A nanobody for primosomal replication protein N

A tryptophan on a helix is the landmark of this site on primosomal replication protein N, from Pseudomonadota. An arginine precedes it in the sequence, and a phenylalanine on a strand lies nearby. Every structure and outcome here is computed, with each edit's effect judged from how a model rates the predicted interface, so nothing has been measured.

Target: MNCITLSGKLVERKALRYTPAGVAVSEGWLQHSSSQIESGVERLVEVEIAVVALGENARWLQAAPLGGAVKLTGFLAAKSRNSKAPVLHVNTLEFLEGNENGSILQEEG

Starting nanobody: DVQLVESGGGLVQPGGSLRLSCAASESIVSKYPMAWYRQGPGEQRELVAVINLDGFTAYADSVKGRFTISRDNAKNMVYLLMSNLRPEDTAVYYCNRVGRGPWGQGTQVTVSS

Predicted complex (target, then binder):
């Protein structure tokens, strides 16, 4: 079983790209914050994780405003063979809230 | 509270076209990413198209190339132009801010030969 559900804010996103087969790819970073109970003690949890989405989900991820809240389901995989850094591969994406100031989210650096 | 009124649905033959409209009771179209959803009989509501604040649009694979989402911020309106309609497009269509929120009554689109 490798099934992850995680919600958070999309804080970074690379430009949409395509595989040679024409499949859309979107890569970004999800910033999660929550309060968890661990061994009976409440703990604030903050984590950022790389996310990658393909196809339809890549286009949904590209449409999300930066700073916007999303709920993702998917699976974890290593960033590369030589890395312990996980990447969340998106199976489903749900938008949680709108962002009032999303009009400037796609500015190029 | 925000109220959303969808209109423009109807009965159409395969290959036909319809233009759906969504009127919002408050000035939300210029403030939020907007979306069209649809729900077929016995199915869960699914996302069809999104337009974000900077004008980026995205579509479900099943409608890409056939549907176009647009908005008119001055009129507080969102539109869905549907062309080359197929029987599997039959559903009640809803507009809303992206995510959850209050839902309108929707507008029925029926594609039948």
């Amino acid at each position: 079983m490798n099934c992850i559900t995680l919600s958070g804010k999309l804080v970074e996103r690379k430009a949409l790209r395509y595989t040679p087969a024409g499949v859309a790819v979107s890569e970004g970073w999800l910033q999660h914050s929550s309060s968890q109970i661990e061994s009976g003690v409440e703990r604030l949890v903050e984590v950022e994780i790389a996310v990658v989405a393909l196809g339809e989900n890549a286009r949904w991820l590209q449409a999300a405003p930066l700073g916007g809240a999303v709920k993702l389901t998917g699976f974890l995989a290593a960033k590369s063979r030589n890395s312990k850094a996980p990447v969340l591969h998106v199976n489903t994406l749900e938008f949680l809230e709108g962002n009032e100031n999303g009009s400037i989210l796609q500015e190029e650096g | 509270d925000v109220q959303l009124v969808e209109s423009g649905g109807g009965l159409v033959q395969p290959g036909g076209s319809l233009r759906l409209s969504c009127a919002a009771s408050e000035s939300i179209v210029s403030k939020y990413p907007m979306a069209w959803y649809r729900q077929g009989p016995g199915e869960q509501r699914e996302l069809v198209a999104v337009i974000n604040l900077d004008g980026f649009t995205a579509y479900a694979d099943s409608v890409k190339g056939r549907f176009t989402i647009s908005r008119d911020n001055a009129k507080n309106m969102v539109y869905l132009l549907m062309s080359n309609l197929r029987p599997e497009d039959t559903a009640v269509y809803y507009c809303n801010r992206v995510g959850r929120g209050p839902w309108g009554q929707g507008t029925q689109v029926t594609v039948s030969s």

Residues are numbered sequentially along each chain, without an antibody numbering scheme. At the start, the binder's Leu47, Val50, Ala58 and Ala60 gather around the target's Trp60. Binder Phe56 lies against target Gln62 and Ala63, while binder Pro33 and Val98 meet target Pro65 and Phe95, respectively. Each trial edits the current lead, initially this design, and is compared with it.

Trial 1. With leucine in place of the binder's Ala58, in CDR2, the design scores far below the current lead. Alanine rests against the target's Arg59 and Trp60, whereas the leucine variant cannot be placed reliably. A branched side chain probably needs more room than the helix leaves.

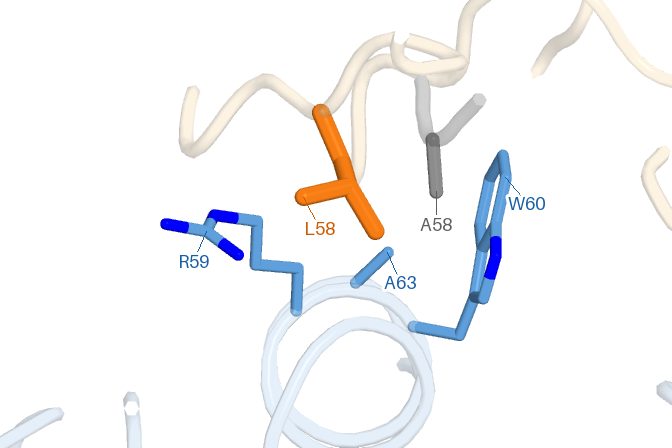
Leucine in place of Ala58 beside target Arg59, Trp60 and Ala63, with the old side chain gray, the new one orange and target residues blue. The close-ups each come from a single predicted structure, whose polar contacts are dashed; a bond that most other predictions lack is treated as absent in the text.

Trial 2. Glutamate in place of the binder's Phe56, also in CDR2, comes out far behind in the prediction. The ring covers target Gln62 and Ala63, and without it the model settles on no clear arrangement. A flexible, charged side chain is likely a poor substitute for that broad, nonpolar face.

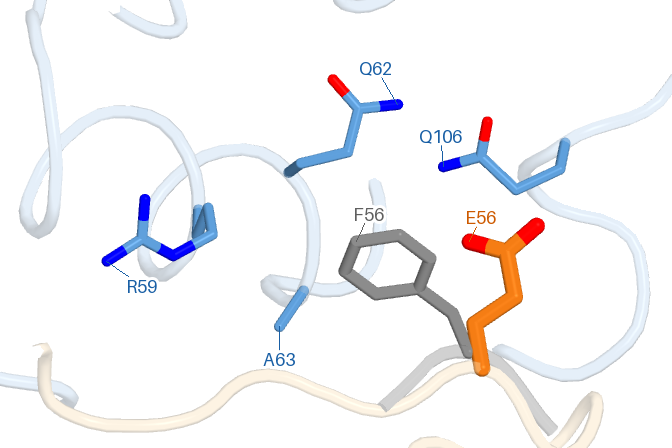
Glutamate in place of Phe56, overlaid on the earlier pose near target Arg59, Gln62 and Ala63.

Trial 3. Putting glutamate in place of the binder's Asp54 gives a design predicted to bind more weakly. This CDR2 aspartate has no consistent partner on the target, yet lengthening it by one carbon leaves the docking uncertain. The contacts do not explain the loss.

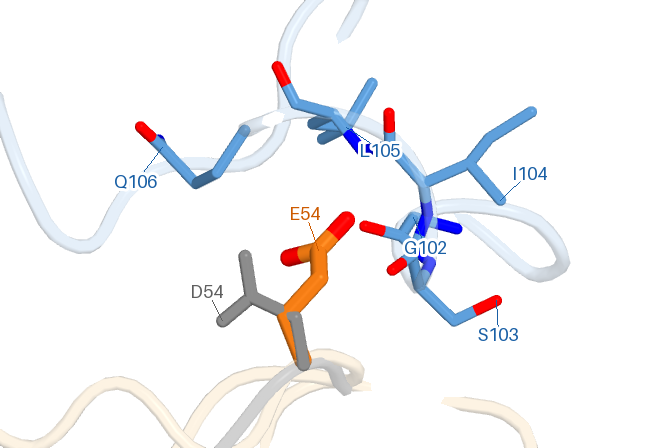
Glutamate in place of Asp54, overlaid on the earlier pose near target residues Gly102 to Gln106.

Trial 4. Proline in place of the binder's Leu53 scores below the current lead. Neither residue keeps in touch with the target, but the nanobody sits differently. Proline restricts the backbone, so it may act by reshaping CDR2.

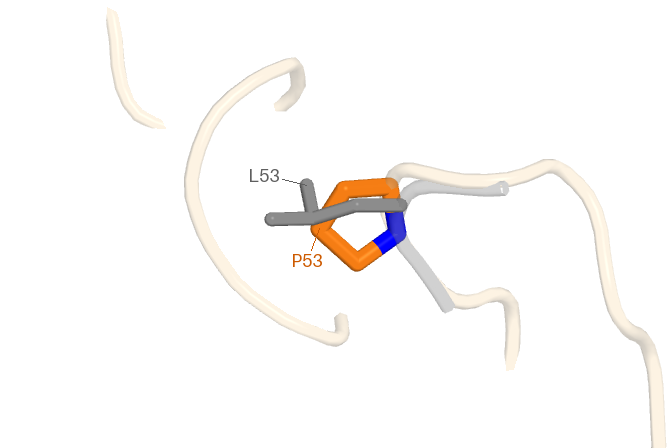
Proline in place of Leu53, with the old binder overlaid on the new pose and no target residue close enough to draw.

Trial 5. Phenylalanine in place of the binder's Leu53 and lysine in place of its Ala58 together come out far behind. The model loses confidence in the complex. Leu53 has no regular contact to give up, while lysine would bring bulk and positive charge to alanine's spot beside target Arg59 and Trp60. That makes lysine the likelier cause, though the pair cannot be separated.

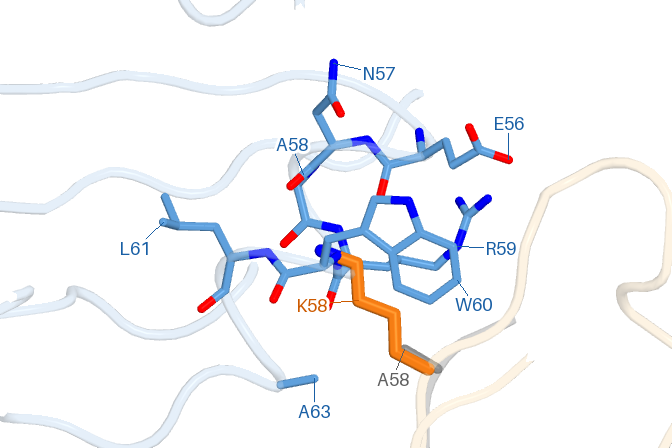
Lysine in place of Ala58, overlaid on the earlier pose near target Glu56, Arg59 and Trp60.

Trial 6. With proline in place of the binder's Leu53 and asparagine in place of its Phe56, the design is predicted to bind much more weakly. No dependable binding geometry emerges. Proline alone costs less in trial 4, suggesting that removing the ring from target Gln62 and Ala63 adds to the damage.

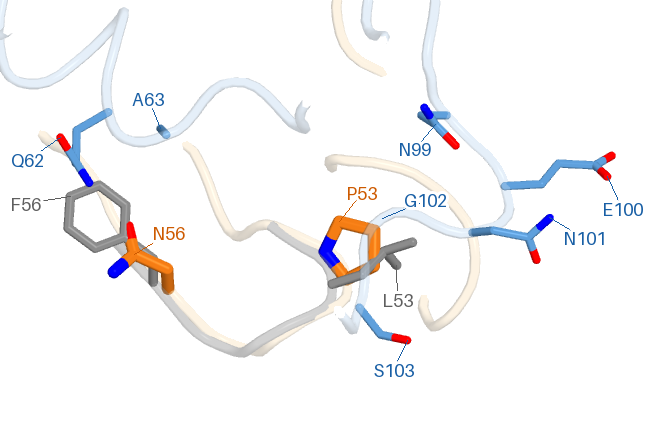
Asparagine in place of Phe56 and proline in place of Leu53, overlaid on the earlier pose with target Gln62, Ala63 and Asn99 to Ser103.

Trial 7. Asparagine in place of the binder's Asp54 scores below the current lead. Once again, changing a residue without a lasting target contact makes the placement doubtful. Neither keeping its charge nor keeping its size is enough, so aspartate may help shape the loop, although the contacts offer no evidence.

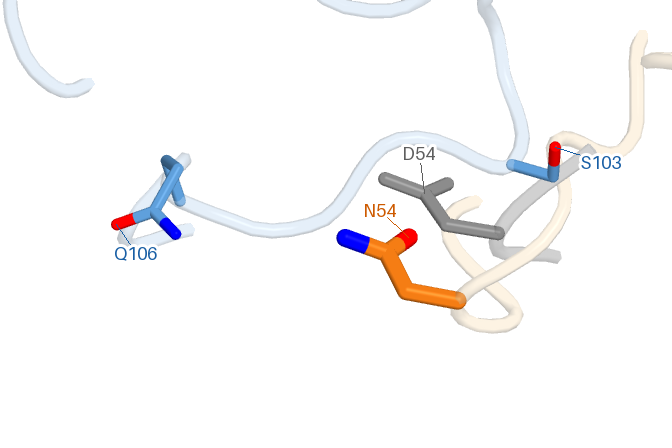
Asparagine in place of Asp54, near target Ser103 and Gln106.

Trial 8. The design with serine in place of the binder's Val50 falls far behind in the prediction. Valine, in CDR2, nestles against target Trp60 and Ala63, while the serine variant finds no convincing fit. A smaller, polar side chain probably leaves this hydrophobic patch poorly covered.

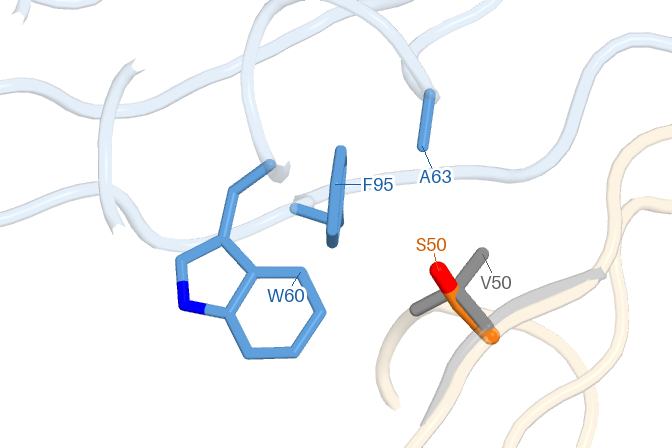
Serine in place of Val50, overlaid on the earlier pose near target Trp60, Ala63 and Phe95.

Trial 9. Alanine in place of the binder's Pro33 and threonine in place of its Leu53 together score above the current lead, and both are carried forward. Ala33, in CDR1, touches target Pro65 as proline did, and Thr53, like leucine, makes no regular contact. The nanobody repositions, and its Gly101 in CDR3 gains a backbone hydrogen bond to target Glu97. The benefit may come from this new seating, but neither edit can be credited alone.

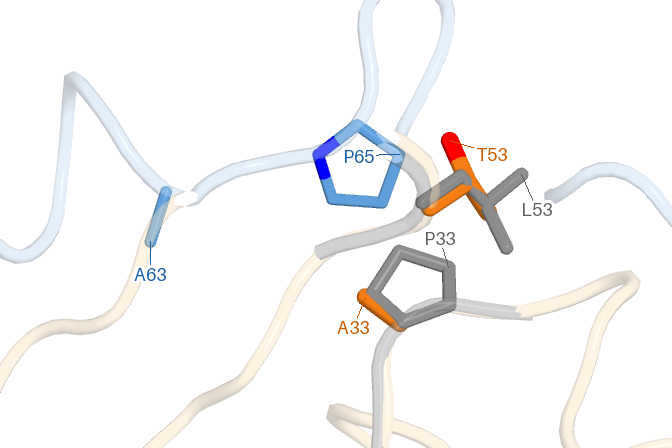
Alanine in place of Pro33 and threonine in place of Leu53, with the old binder overlaid on the new pose and target Ala63 and Pro65 drawn.

Trial 10. Proline in place of the binder's Ala58, with alanine in place of its Gly99 in CDR3, comes out behind. Proline keeps the contacts with target Arg59 and Trp60 and adds Ala63, while position 99 trades a hydrogen bond between backbones for simple contact with target Glu97. As the nanobody moves, its Tyr59 gains a backbone hydrogen bond to Arg59, its Arg100 forms a salt bridge with target Glu94, and its Lys64 slips off Arg59. The new contacts apparently fail to repay the losses, and either edit could be responsible.

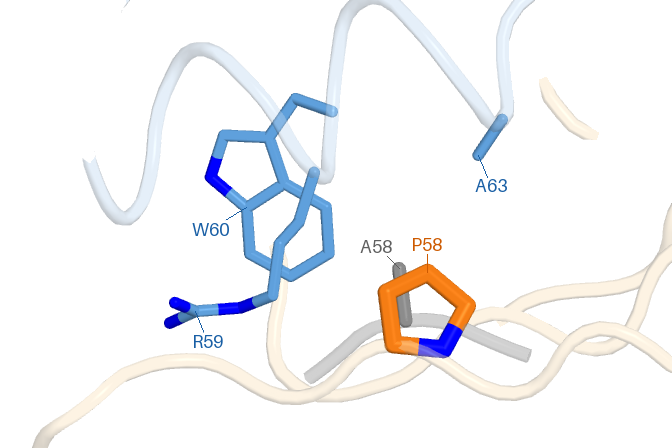
Proline in place of Ala58, beside target Arg59, Trp60 and Ala63.

Trial 11. With tyrosine in place of the binder's Phe56 and lysine in place of its Gly99, the design scores far below the current lead. In the lead, Phe56 touches target Leu16 as well as Gln62 and Ala63, and Gly99 bonds to the backbone of Glu97. The variant has no trustworthy placement, so either the added hydroxyl or the long lysine may fit badly.

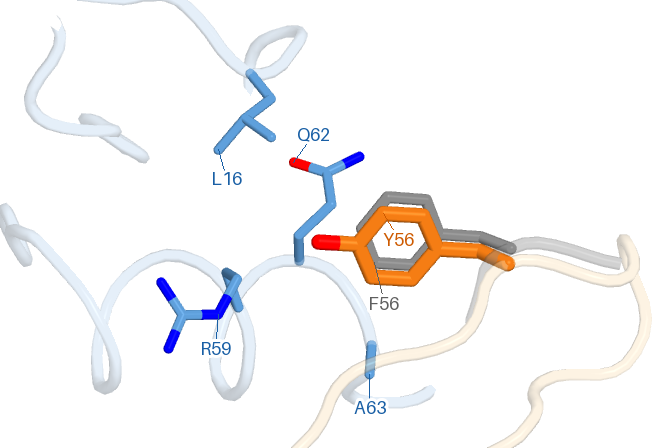
Tyrosine in place of Phe56, near target Leu16, Arg59, Gln62 and Ala63.

Trial 12. Arginine in place of the binder's Ala58 and tyrosine in place of its Gly101 are together predicted to bind much more weakly. Alanine's contacts with target Arg59 and Trp60, and glycine's hydrogen bond to Glu97, give way to an uncertain complex. Crowding at position 58 would fit the earlier trials, but tyrosine may contribute too.

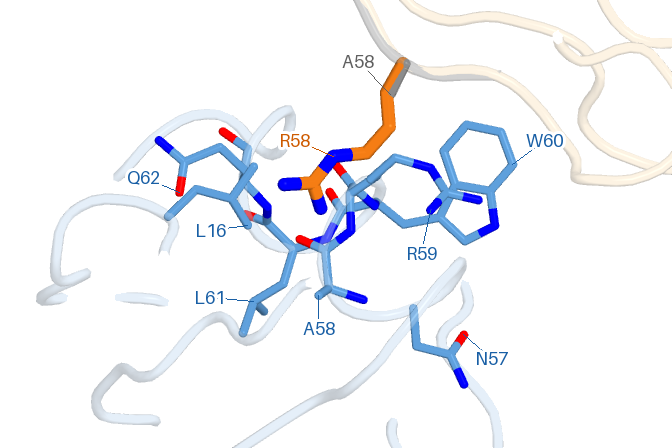
Arginine in place of Ala58, overlaid on the earlier pose near target Leu16, Arg59 and Trp60.

Trial 13. Asparagine in place of the binder's Gly99 comes out ahead in the prediction and joins the current lead. Where glycine bonded to the backbone of target Glu97, asparagine lies against Gly68 and Leu96 and hydrogen bonds to the backbones of Ala69 and Leu96. Binder Arg100 gains a bond to the backbone of target Phe95, while binder Gly101 loses its link to Glu97. A short amide, able to both donate and accept hydrogen bonds, seems well suited to this exposed backbone.

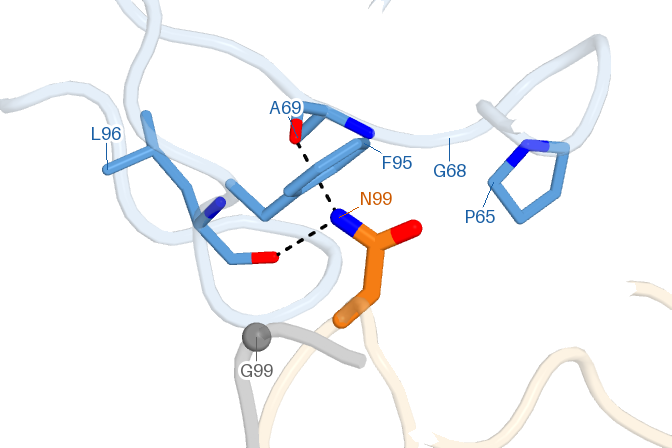
Asparagine in place of Gly99, among target Gly68, Ala69, Phe95 and Leu96.

Trial 14. Lysine in place of the binder's Arg100, in CDR3, is predicted to bind more tightly and is kept. It retains arginine's hydrogen bond to the backbone of target Phe95, adds a salt bridge with Glu94, and runs along Leu96 and Glu97. The charge is unchanged, so the advantage probably lies in how the slimmer side chain fits.

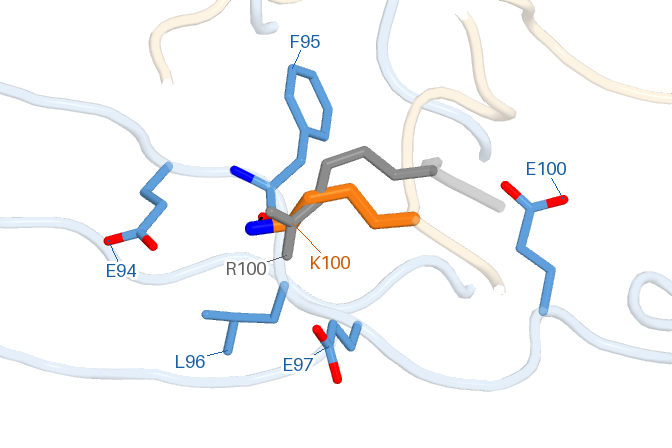
Lysine in place of Arg100, beside target Glu94, Phe95, Leu96 and Glu97.

Trial 15. With phenylalanine in place of the binder's Gly101, the design scores far below the current lead. Neither residue holds a target contact here, but binder Lys100 loses its bond to target Phe95 and its contact with Leu96, and binder Ala33 leaves target Pro65. Glycine may permit a CDR3 shape that a bulky residue disturbs.

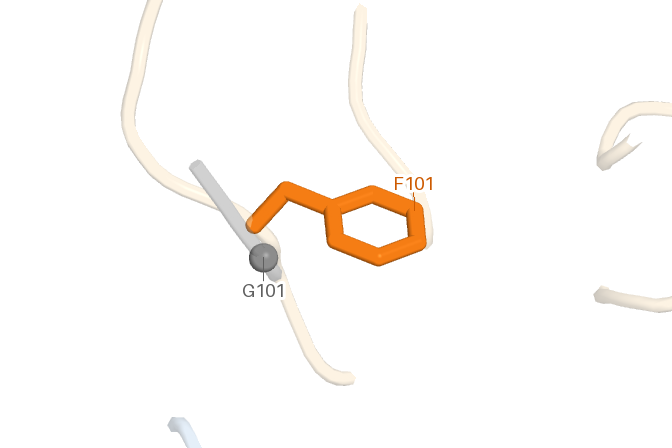
Phenylalanine in place of Gly101, with no target residue close enough to draw.

Trial 16. Threonine in place of the binder's Asn99 lands far behind in the prediction. Asparagine's contact with target Gly68 and its bonds to Ala69 and Leu96 disappear, leaving threonine against Glu97. Binder Lys100 gains contact with target Glu94 but loses its bond to Phe95, and binder Ala33 parts from Pro65. Polarity alone seems insufficient without the amide's reach and geometry.

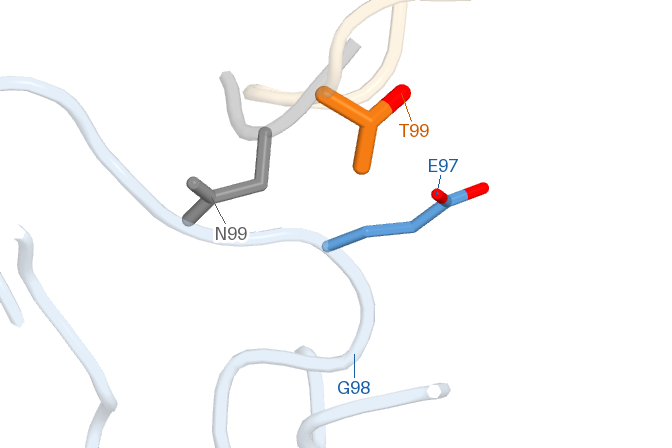
Threonine in place of Asn99, with the old binder overlaid on the new pose near target Glu97 and Gly98.

Trial 17. Phenylalanine in place of the binder's Gly101, paired with serine in place of its Pro102, scores below the current lead. The ring now reaches target Phe95 and Leu96, while position 102 stays out of contact. Binder Lys100, however, loses its salt bridge with Glu94, its bond to Phe95 and its contact with Leu96. The drop is smaller than with phenylalanine alone, perhaps because serine loosens the loop.

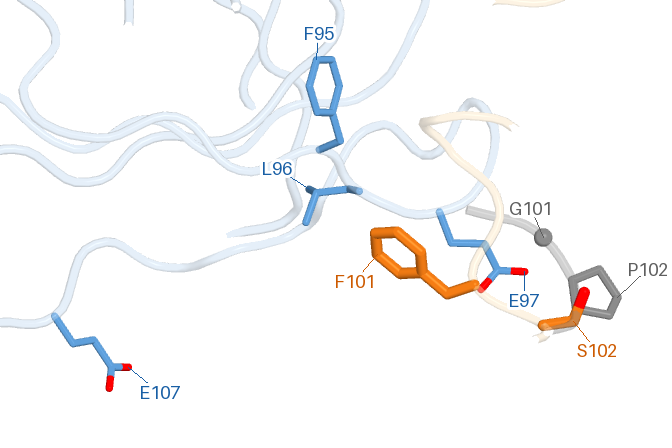
Phenylalanine in place of Gly101 and serine in place of Pro102, near target Phe95, Leu96 and Glu97.

The best design overall comes from trial 14 and carries Ala33, Thr53, Asn99 and Lys100. It scores far above the starting nanobody, with a confidently predicted interface.

Final nanobody: DVQLVESGGGLVQPGGSLRLSCAASESIVSKYAMAWYRQGPGEQRELVAVINTDGFTAYADSVKGRFTISRDNAKNMVYLLMSNLRPEDTAVYYCNRVNKGPWGQGTQVTVSS

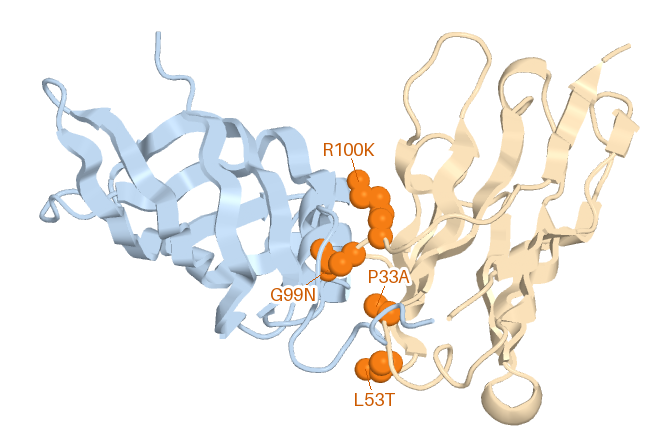
The whole final complex, with the target pale blue, the binder pale orange and side chains that differ from the start as orange spheres.

Against the target's helix, the predictions favor a close, nonpolar fit: binder Val50 on Trp60 and Ala63, a small alanine at 58 beside Arg59 and Trp60, and phenylalanine at 56 across Leu16, Arg59, Gln62 and Ala63. Binder Leu47, Ala60 and Val98 complete the cover of target Trp60, Phe95 and Pro65, though none is varied. Binder Ala33 also meets Pro65, and is supported only together with Thr53.

Around the target's strands, the predictions favor precise polar contacts: asparagine at binder position 99 for the backbones of Ala69 and Leu96, and lysine at 100 for Glu94 and the backbone of Phe95. They argue against bulk at 58 or 101, polar replacements at 50 or 56, proline at 53 and threonine at 99. They also favor keeping the binder's Asp54 and Gly101, even though neither holds a lasting contact with the target in the design where it is last tested.